The target was the phage tail assembly protein from Serratia.

Target sequence: MSYPANTKEIKFYSPLTLENGSQLTSVLMREPLVRDRIEFSRMKGNDLENEVAMIANLCNMNVADVERLTSADFSQLEDMFNDFLLPPDKREKSTSSEG

Starting antibody Fv, with heavy (HC) and light (LC) chains each numbered sequentially: VH: QVQLQESGPGLVQPSQSLSITCTVSGFSLSVSVIHWVRQSPGKGLEWLGVIRRKGKTNYNAAFISRLSISKDNSKSQVFFKMNSLQTNDTAIYFCVRPIGLFWTLGYWGQGTLVTVSA VL: DVLMTQTPLSLPVSLGDQASISCRSSQTLQEYFGFTLLEWYLQKPGQSPKLLIYKVSKRFSGVPDRFSGSGSGTDFTLKISRVEAADLGVYYCFQRDLLESTFGGGTKLEIK

Computed backbone of the complex, before any changes:
Amino acid sequence: MSYPANTKEIKFYSPLTLENGSQLTSVLMREPLVRDRIEFSRMKGNDLENEVAMIANLCNMNVADVERLTSADFSQLEDMFNDFLLPPDKREKSTSSEG
Amino acid sequence: QVQLQESGPGLVQPSQSLSITCTVSGFSLSVSVIHWVRQSPGKGLEWLGVIRRKGKTNYNAAFISRLSISKDNSKSQVFFKMNSLQTNDTAIYFCVRPIGLFWTLGYWGQGTLVTVSA
Amino acid sequence: DVLMTQTPLSLPVSLGDQASISCRSSQTLQEYFGFTLLEWYLQKPGQSPKLLIYKVSKRFSGVPDRFSGSGSGTDFTLKISRVEAADLGVYYCFQRDLLESTFGGGTKLEIK
């Protein structure tokens, strides 16, 4: 039995031009599962490399594309991840998720 | 270059309110979490509260009845207000920007000394 | 409601000594994503606190390898293998519960 993943939208301040030429203006981050924690525990990189790889997976992005985000937009992804670790009633509401 | 700078009143009388402004630069306040910490001679460091990206706050339970944190993203300013000061509220007050996952406290302001004295 | 108790409150040492600082929580710390968010900070007089250790045992960038953190459950330890003059100051443990966080009372590392 599997549960539907919860997702939240992050709108980038600086849209990213992907390797294929298309422009990425927002991403959906899915709620981390215990499986994601297991996968993270198996990673062999340094802390930042592992963080980037995990965030890329949660957002369905290539690692190389995450590495090209501005610090401000990457910080948005980090904050959303942290927010997902809270009980649902303690999380910040996202107005972008209604759009 | 991430920077935070606290500006407070210096001297405050007991029973009055404290207002401190944290002005930030080198990052956008709209995408950031800001913590408040104080250091007093009697208790060392105390975590006071946090304002999150969209404005939701969490406060240390010991201060929740008299503490209010707000911000103005367009001015890059976070506002700390604490009511009903007592002499044991004399402390250096810091605003702090966390780093990375799990909000580790990496970027600290210089701190502003607030003395509560009759 | 988590209380963090540090011992000792004052730790006099000679330069070159090993130092050990204990931090005990009143309850098992909440884990986030499988991590215990226990941190150590050093504050020197007139300076802002500086992060030394996060996630119990991870050294922050630029922190010498003579600093090590360990522990689990309710008992945590910071060790300094060879104290240098630059290490003197007040050490704080810090438990991080994303929504509400608590410092220990501090340990002053000072010369005998």

All structures and outcomes described here were computational predictions, and none was checked by experiment.

The first design combined HC R52F and L101F with LC Y32M and F35W, and its predicted interaction with the target was essentially unaffected. HC F52, in CDR-H2, lost the arginine's salt bridge to target D83 and hydrogen bond to the target K90 backbone. HC F101, in CDR-H3, kept the leucine's packing against target E51, E78 and F81 and also reached F40, M54 and I55. LC M32 still met target L85, whereas LC W35 drew away from target F40. Gains and losses may have cancelled, and the starting design remained the incumbent.

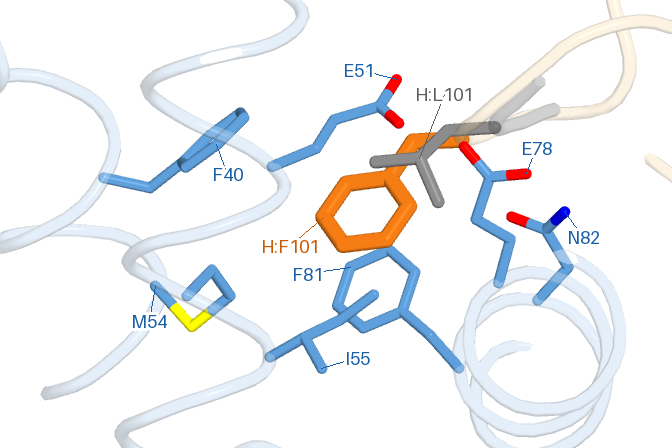
HC L101F near target F40, E51, M54 and F81, with the old side chain gray, the new one orange and target residues blue. Dashes in these pictures mark polar contacts in a single prediction; the description keeps to bonds found in a majority of the models.

Introduced alone, HC R52K was a setback for predicted binding. Lysine preserved the salt bridge to target D83 but not the hydrogen bond to the K90 backbone. Charge alone therefore seemed insufficient, perhaps because arginine's broad guanidinium group engages several partners more readily.

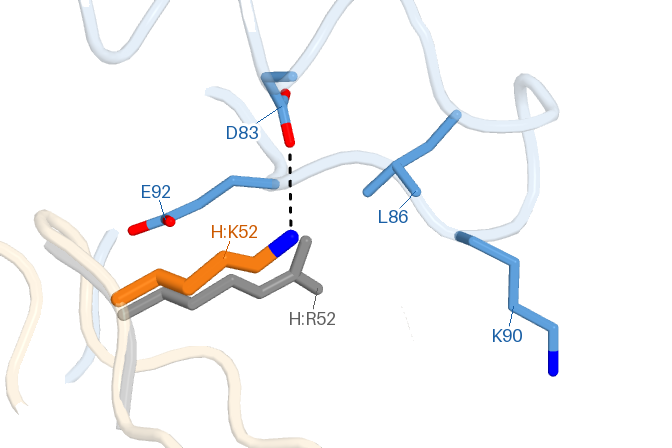
HC R52K beside target D83, K90 and E92.

With HC V33I and LC L98W swapped in, the antibody became a weaker predicted binder. HC I33, in CDR-H1, rested against target D79, which valine had only grazed, and LC W98, in CDR-L3, added target N82 to its contacts with L85 and L86. These gains did not explain the decline.

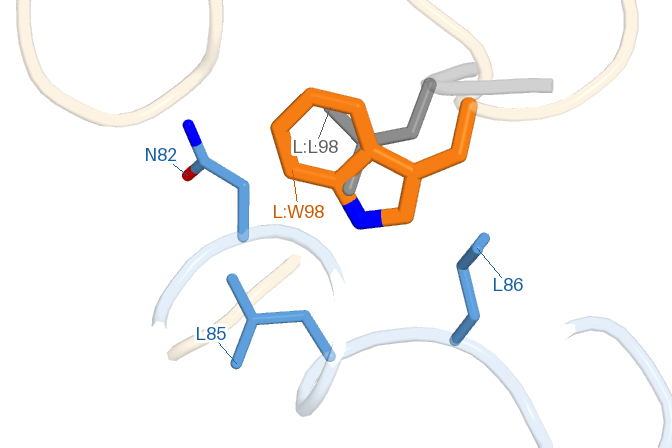
LC L98W with target N82, L85 and L86.

The pairing of HC L101P with LC Y32R appeared to hurt predicted binding. Proline retained target E51 and F81 but lost E78, while the arginine in CDR-L1 scarcely reached target L85, against which tyrosine had packed. Either loss of packing could have been responsible.

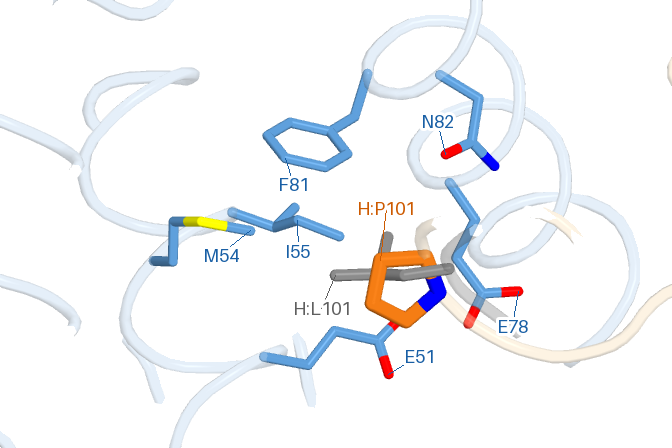
HC L101P near target E51, E78 and F81.

As for HC V33R, R52H and R53H with LC L99M, this design was predicted to bind more loosely. HC R33 formed salt bridges with target D79 and D83, but HC H52 lost the bonds to target D83 and K90. HC positions 53 and 56 also lost their backbone hydrogen bonds to target E92, and LC M99 left target L86. The new charge pairs apparently could not compensate.

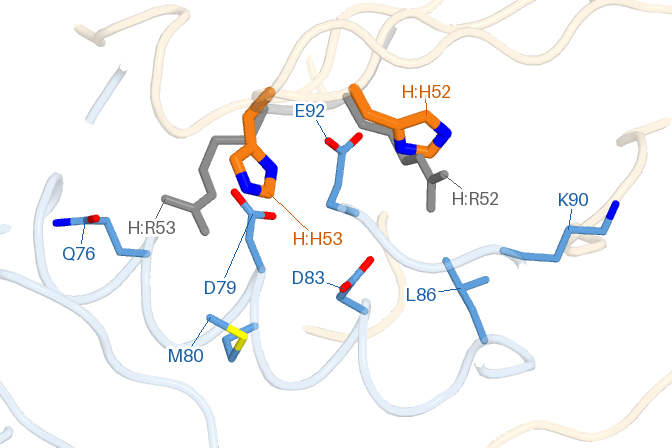
HC R52H and R53H near target D79, D83, K90 and E92.

The modelled interaction between the target and the variant carrying HC L101H and LC G34W suffered greatly. Histidine lost target F81 and only brushed E51 and E78, and neighbouring HC F102 lost its backbone hydrogen bond to target N82. Although LC W34 gained target F40 and M54, its bulk, the histidine's polarity or both may have disturbed this largely hydrophobic patch.

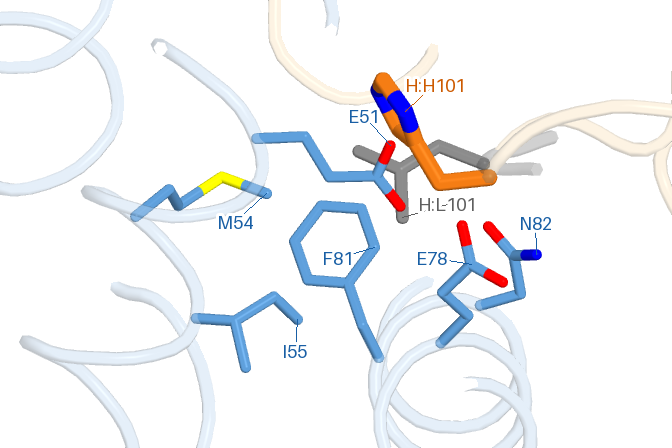
HC L101H with target E51, E78, F81 and N82.

Placed in CDR-H3, HC W103E was detrimental to predicted binding. Tryptophan had hydrogen-bonded to target D79 and lain against N82. Glutamate did neither and brought a negative charge close to D79, where repulsion probably compounded the loss.

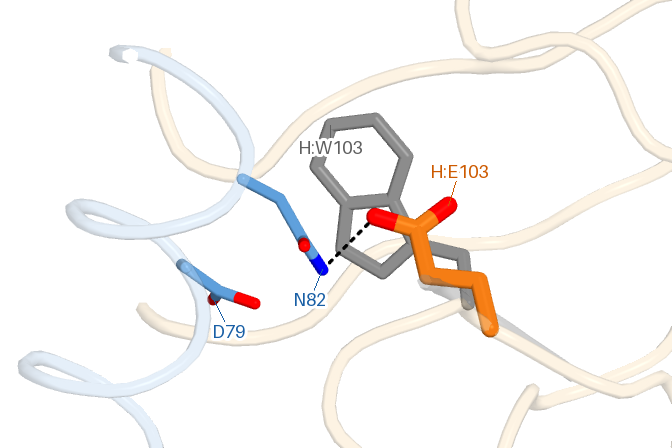
HC W103E beside target D79 and N82.

With only LC L98W swapped in, the antibody was predicted to bind much like the incumbent. The larger ring kept target L85 and L86 and extended to P87, but LC Y32 lost its own contact with target L85, suggesting an even exchange of packing.

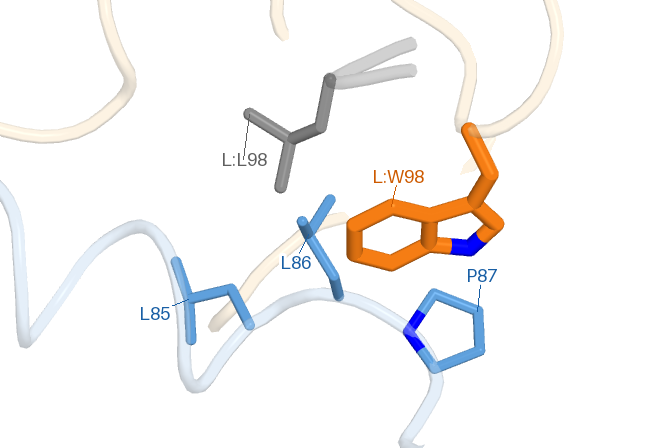
LC L98W near target L85, L86 and P87, with the old binder superimposed on the new pose.

Taken together, HC S30D, V31W and G100T with LC F33Y appeared to harm predicted binding severely. HC D30 lost the serine's hydrogen bond to target Y13, although HC W31 spread onto target A72 and S75. HC T100 made little contact, and LC Y33 gave up target D36 and F40. A poorly accommodated hydroxyl or the loss of glycine's flexibility may have mattered, but no substitution was isolated.

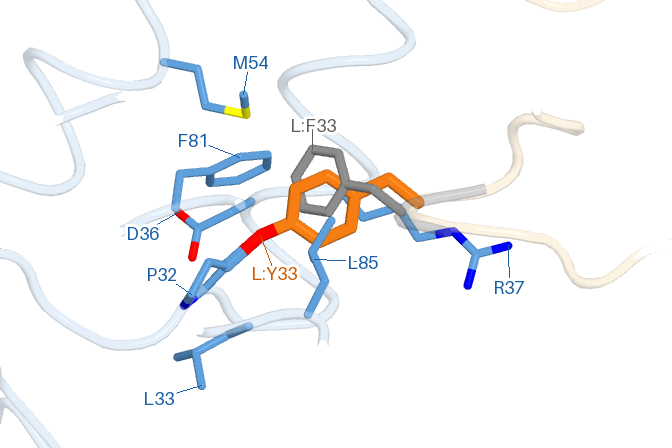
LC F33Y among target P32, R37, M54, F81 and L85.

In the case of HC V33I alone, the design was predicted to bind more tightly and became the incumbent. Isoleucine made no persistent target contact, but HC R53 gained a salt bridge to target D79 and HC W103 reached target L86. The benefit was presumably indirect, through loop positioning, and dependent on context, since the same substitution had fared worse alongside LC L98W.

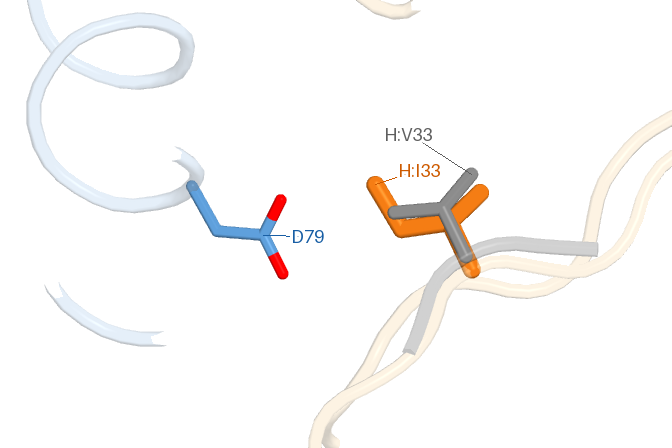
HC V33I and target D79.

On this new background, the predicted interaction suffered badly from HC R52Y and L101S with LC K58H and L99M. Salt bridges disappeared between HC position 52 and target D83, HC R53 and target D79, and LC position 58, in CDR-L2, and target D47. The small HC S101 retained only target F81. Reduced charge pairing and thinner packing plausibly both contributed.

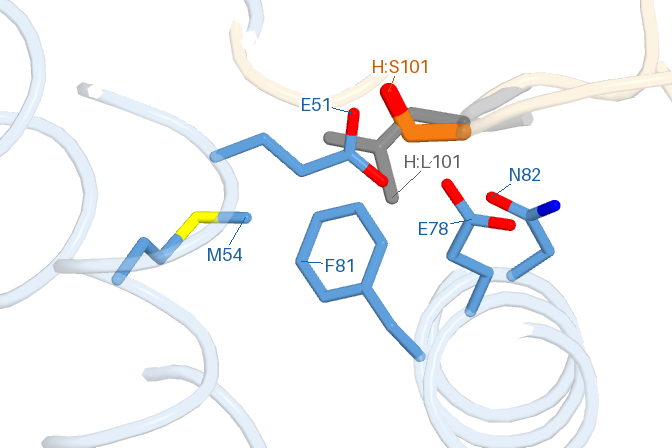
HC L101S near target E51, E78 and F81.

Introduced into the incumbent, LC L98S was a major setback for predicted binding. Leucine had packed against target L85 and L86, whereas serine merely skimmed L86 and P87. HC R52 and R53 also lost their salt bridges to target D83 and D79, and HC W103 its hydrogen bond to target D79. A large nonpolar residue here may thus have helped to seat both chains.

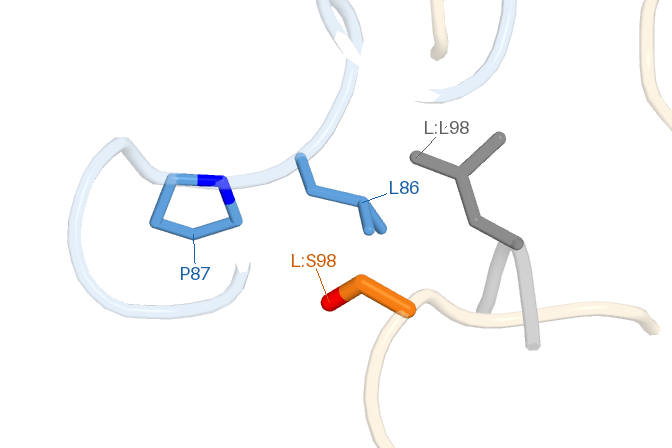
LC L98S beside target L86 and P87, with the old binder overlaid on the new pose.

Swapping in HC V31E left predicted binding about level with the incumbent, and it was not retained. This CDR-H1 glutamate lay against target Y13 and Q76 rather than Y13 and A72, without forming a polar bond, while HC R53 lost its salt bridge to target D79.

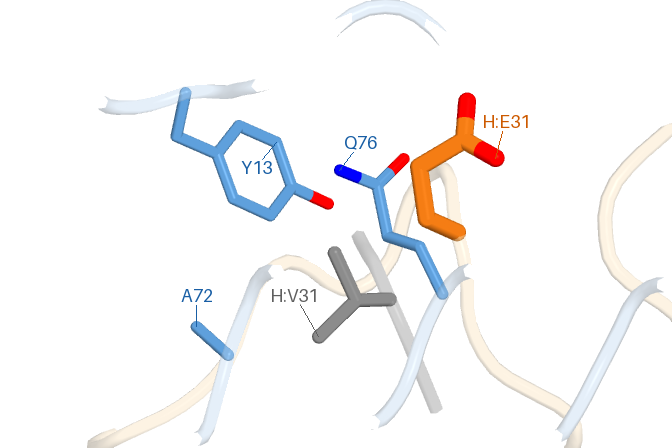
HC V31E with target Y13, A72 and Q76.

The adjacent substitutions HC L101V and F102L seemed to impair predicted binding. Valine kept the same target partners, but HC L102, while preserving the backbone hydrogen bond to target N82, lost the ring's packing against F81 and L85. This suggested a role for the aromatic side chain, although the two substitutions were not separated.

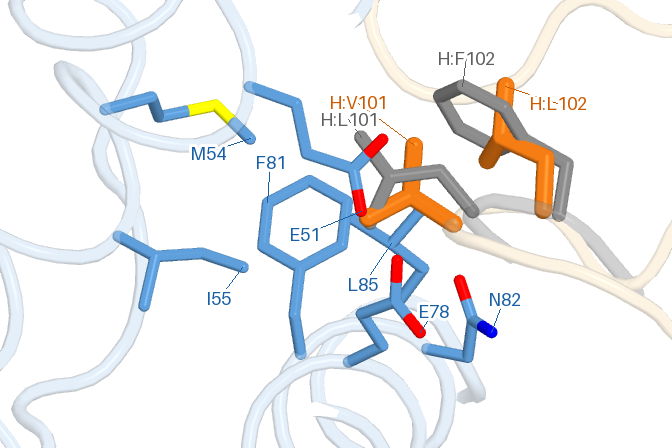
HC L101V and F102L near target E51, F81, N82 and L85.

As for HC V31E combined with HC P98A, the design was predicted to bind more tightly and replaced the incumbent. The glutamate now hydrogen-bonded to target S71, and HC R53 gained a salt bridge to target E78. The backbone bonding to target N82 passed from HC G100 and F102 to HC L101. HC A98 had no stable target contact, but because HC V31E alone had been neutral, removing the proline may have allowed CDR-H3 and its neighbours to settle differently.

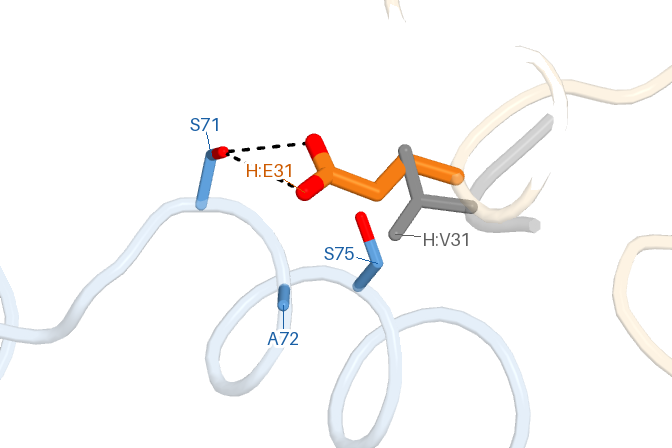
HC V31E near target S71, A72 and S75, with the old binder laid over the new pose.

The predicted interaction benefited from LC Q30V, F35L, R96G and L98W, and all four were carried forward. LC W98 added target L85 to N82 and L86, while LC L35 largely withdrew from target F40. Hydrogen bonds appeared between the HC G55 backbone and target E92 and between HC W103 and target N82. LC positions 30 and 96 made no lasting target contact before or after, but could have acted through loop shape, so no single substitution could be credited.

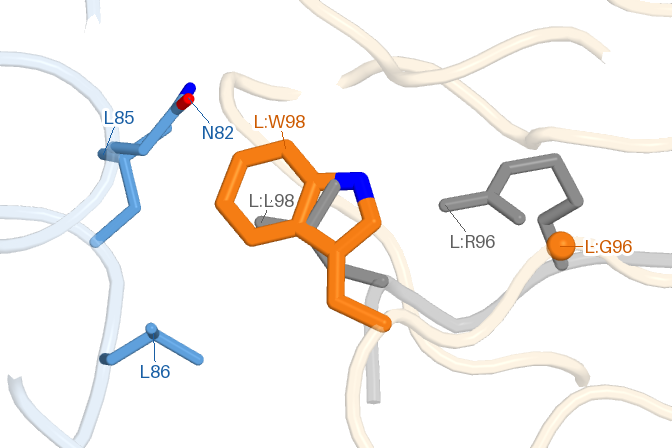
LC L98W and R96G with target N82, L85 and L86.

Introduced together, HC R52D and LC F33L were a severe setback for predicted binding. The complex could not be modelled reliably, leaving the new contacts unknown. HC R52 had paired with target D83 and E92, which aspartate would be expected to repel. LC F33 had filled a site including target P32, F40, M54 and F81, which leucine might have occupied less fully.

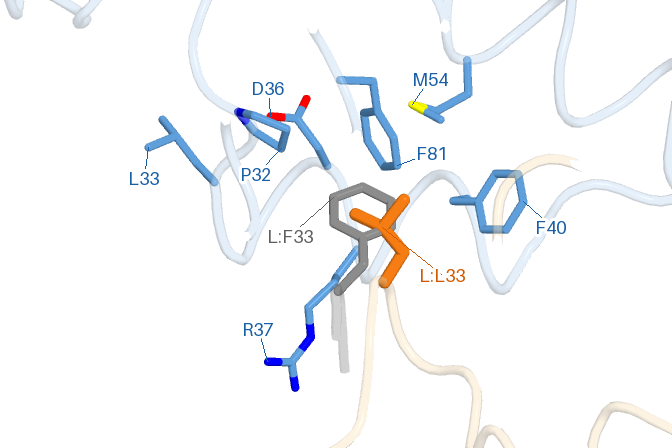
LC F33L with target P32, R37, F40, M54 and F81.

The best design overall carried HC V31E, V33I and P98A with LC Q30V, F35L, R96G and L98W. Its interface was modelled with confidence, and it was predicted to bind far better than the starting antibody.

Final sequence: VH: QVQLQESGPGLVQPSQSLSITCTVSGFSLSESIIHWVRQSPGKGLEWLGVIRRKGKTNYNAAFISRLSISKDNSKSQVFFKMNSLQTNDTAIYFCVRAIGLFWTLGYWGQGTLVTVSA VL: DVLMTQTPLSLPVSLGDQASISCRSSQTLVEYFGLTLLEWYLQKPGQSPKLLIYKVSKRFSGVPDRFSGSGSGTDFTLKISRVEAADLGVYYCFQGDWLESTFGGGTKLEIK

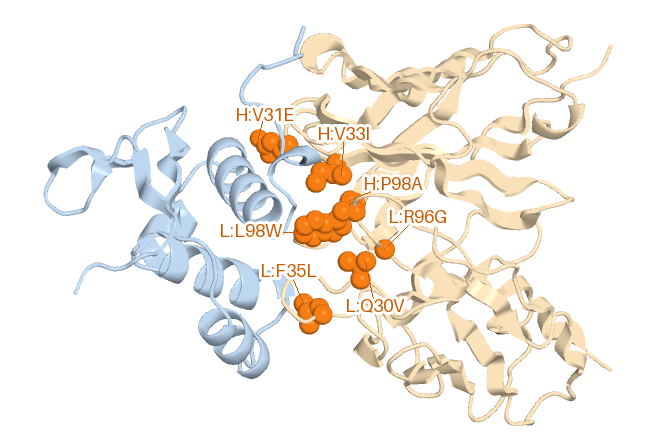
The final complex, with the target pale blue, the binder pale orange and side chains differing from the start shown as orange spheres.

Overall, the predictions favored a binder that met the target's hydrophobic surface with substantial nonpolar side chains. LC F33 lay among target F40, M54, F81 and L85, HC L101 and F102 covered target F81, and leucine or tryptophan at LC position 98 covered target L85 and L86. Around this patch they favored basic partners for acidic residues: HC R52 for target D83 and E92, HC R53 for target E78 and D79, and LC K58 for target D47. Hydrogen bonds from the CDR-H2 backbone to target E92, and from HC W103 and the HC L101 backbone to target N82, accompanied these contacts. Residues without direct contact also mattered, notably HC I33 and, alongside HC E31, HC A98.

The predictions most clearly disfavored lysine at HC position 52, glutamate at HC position 103 and serine at LC position 98. Less certainly, because the evidence came from combined substitutions, they also argued against small or polar residues at HC position 101 and against replacing LC F33 or HC F102.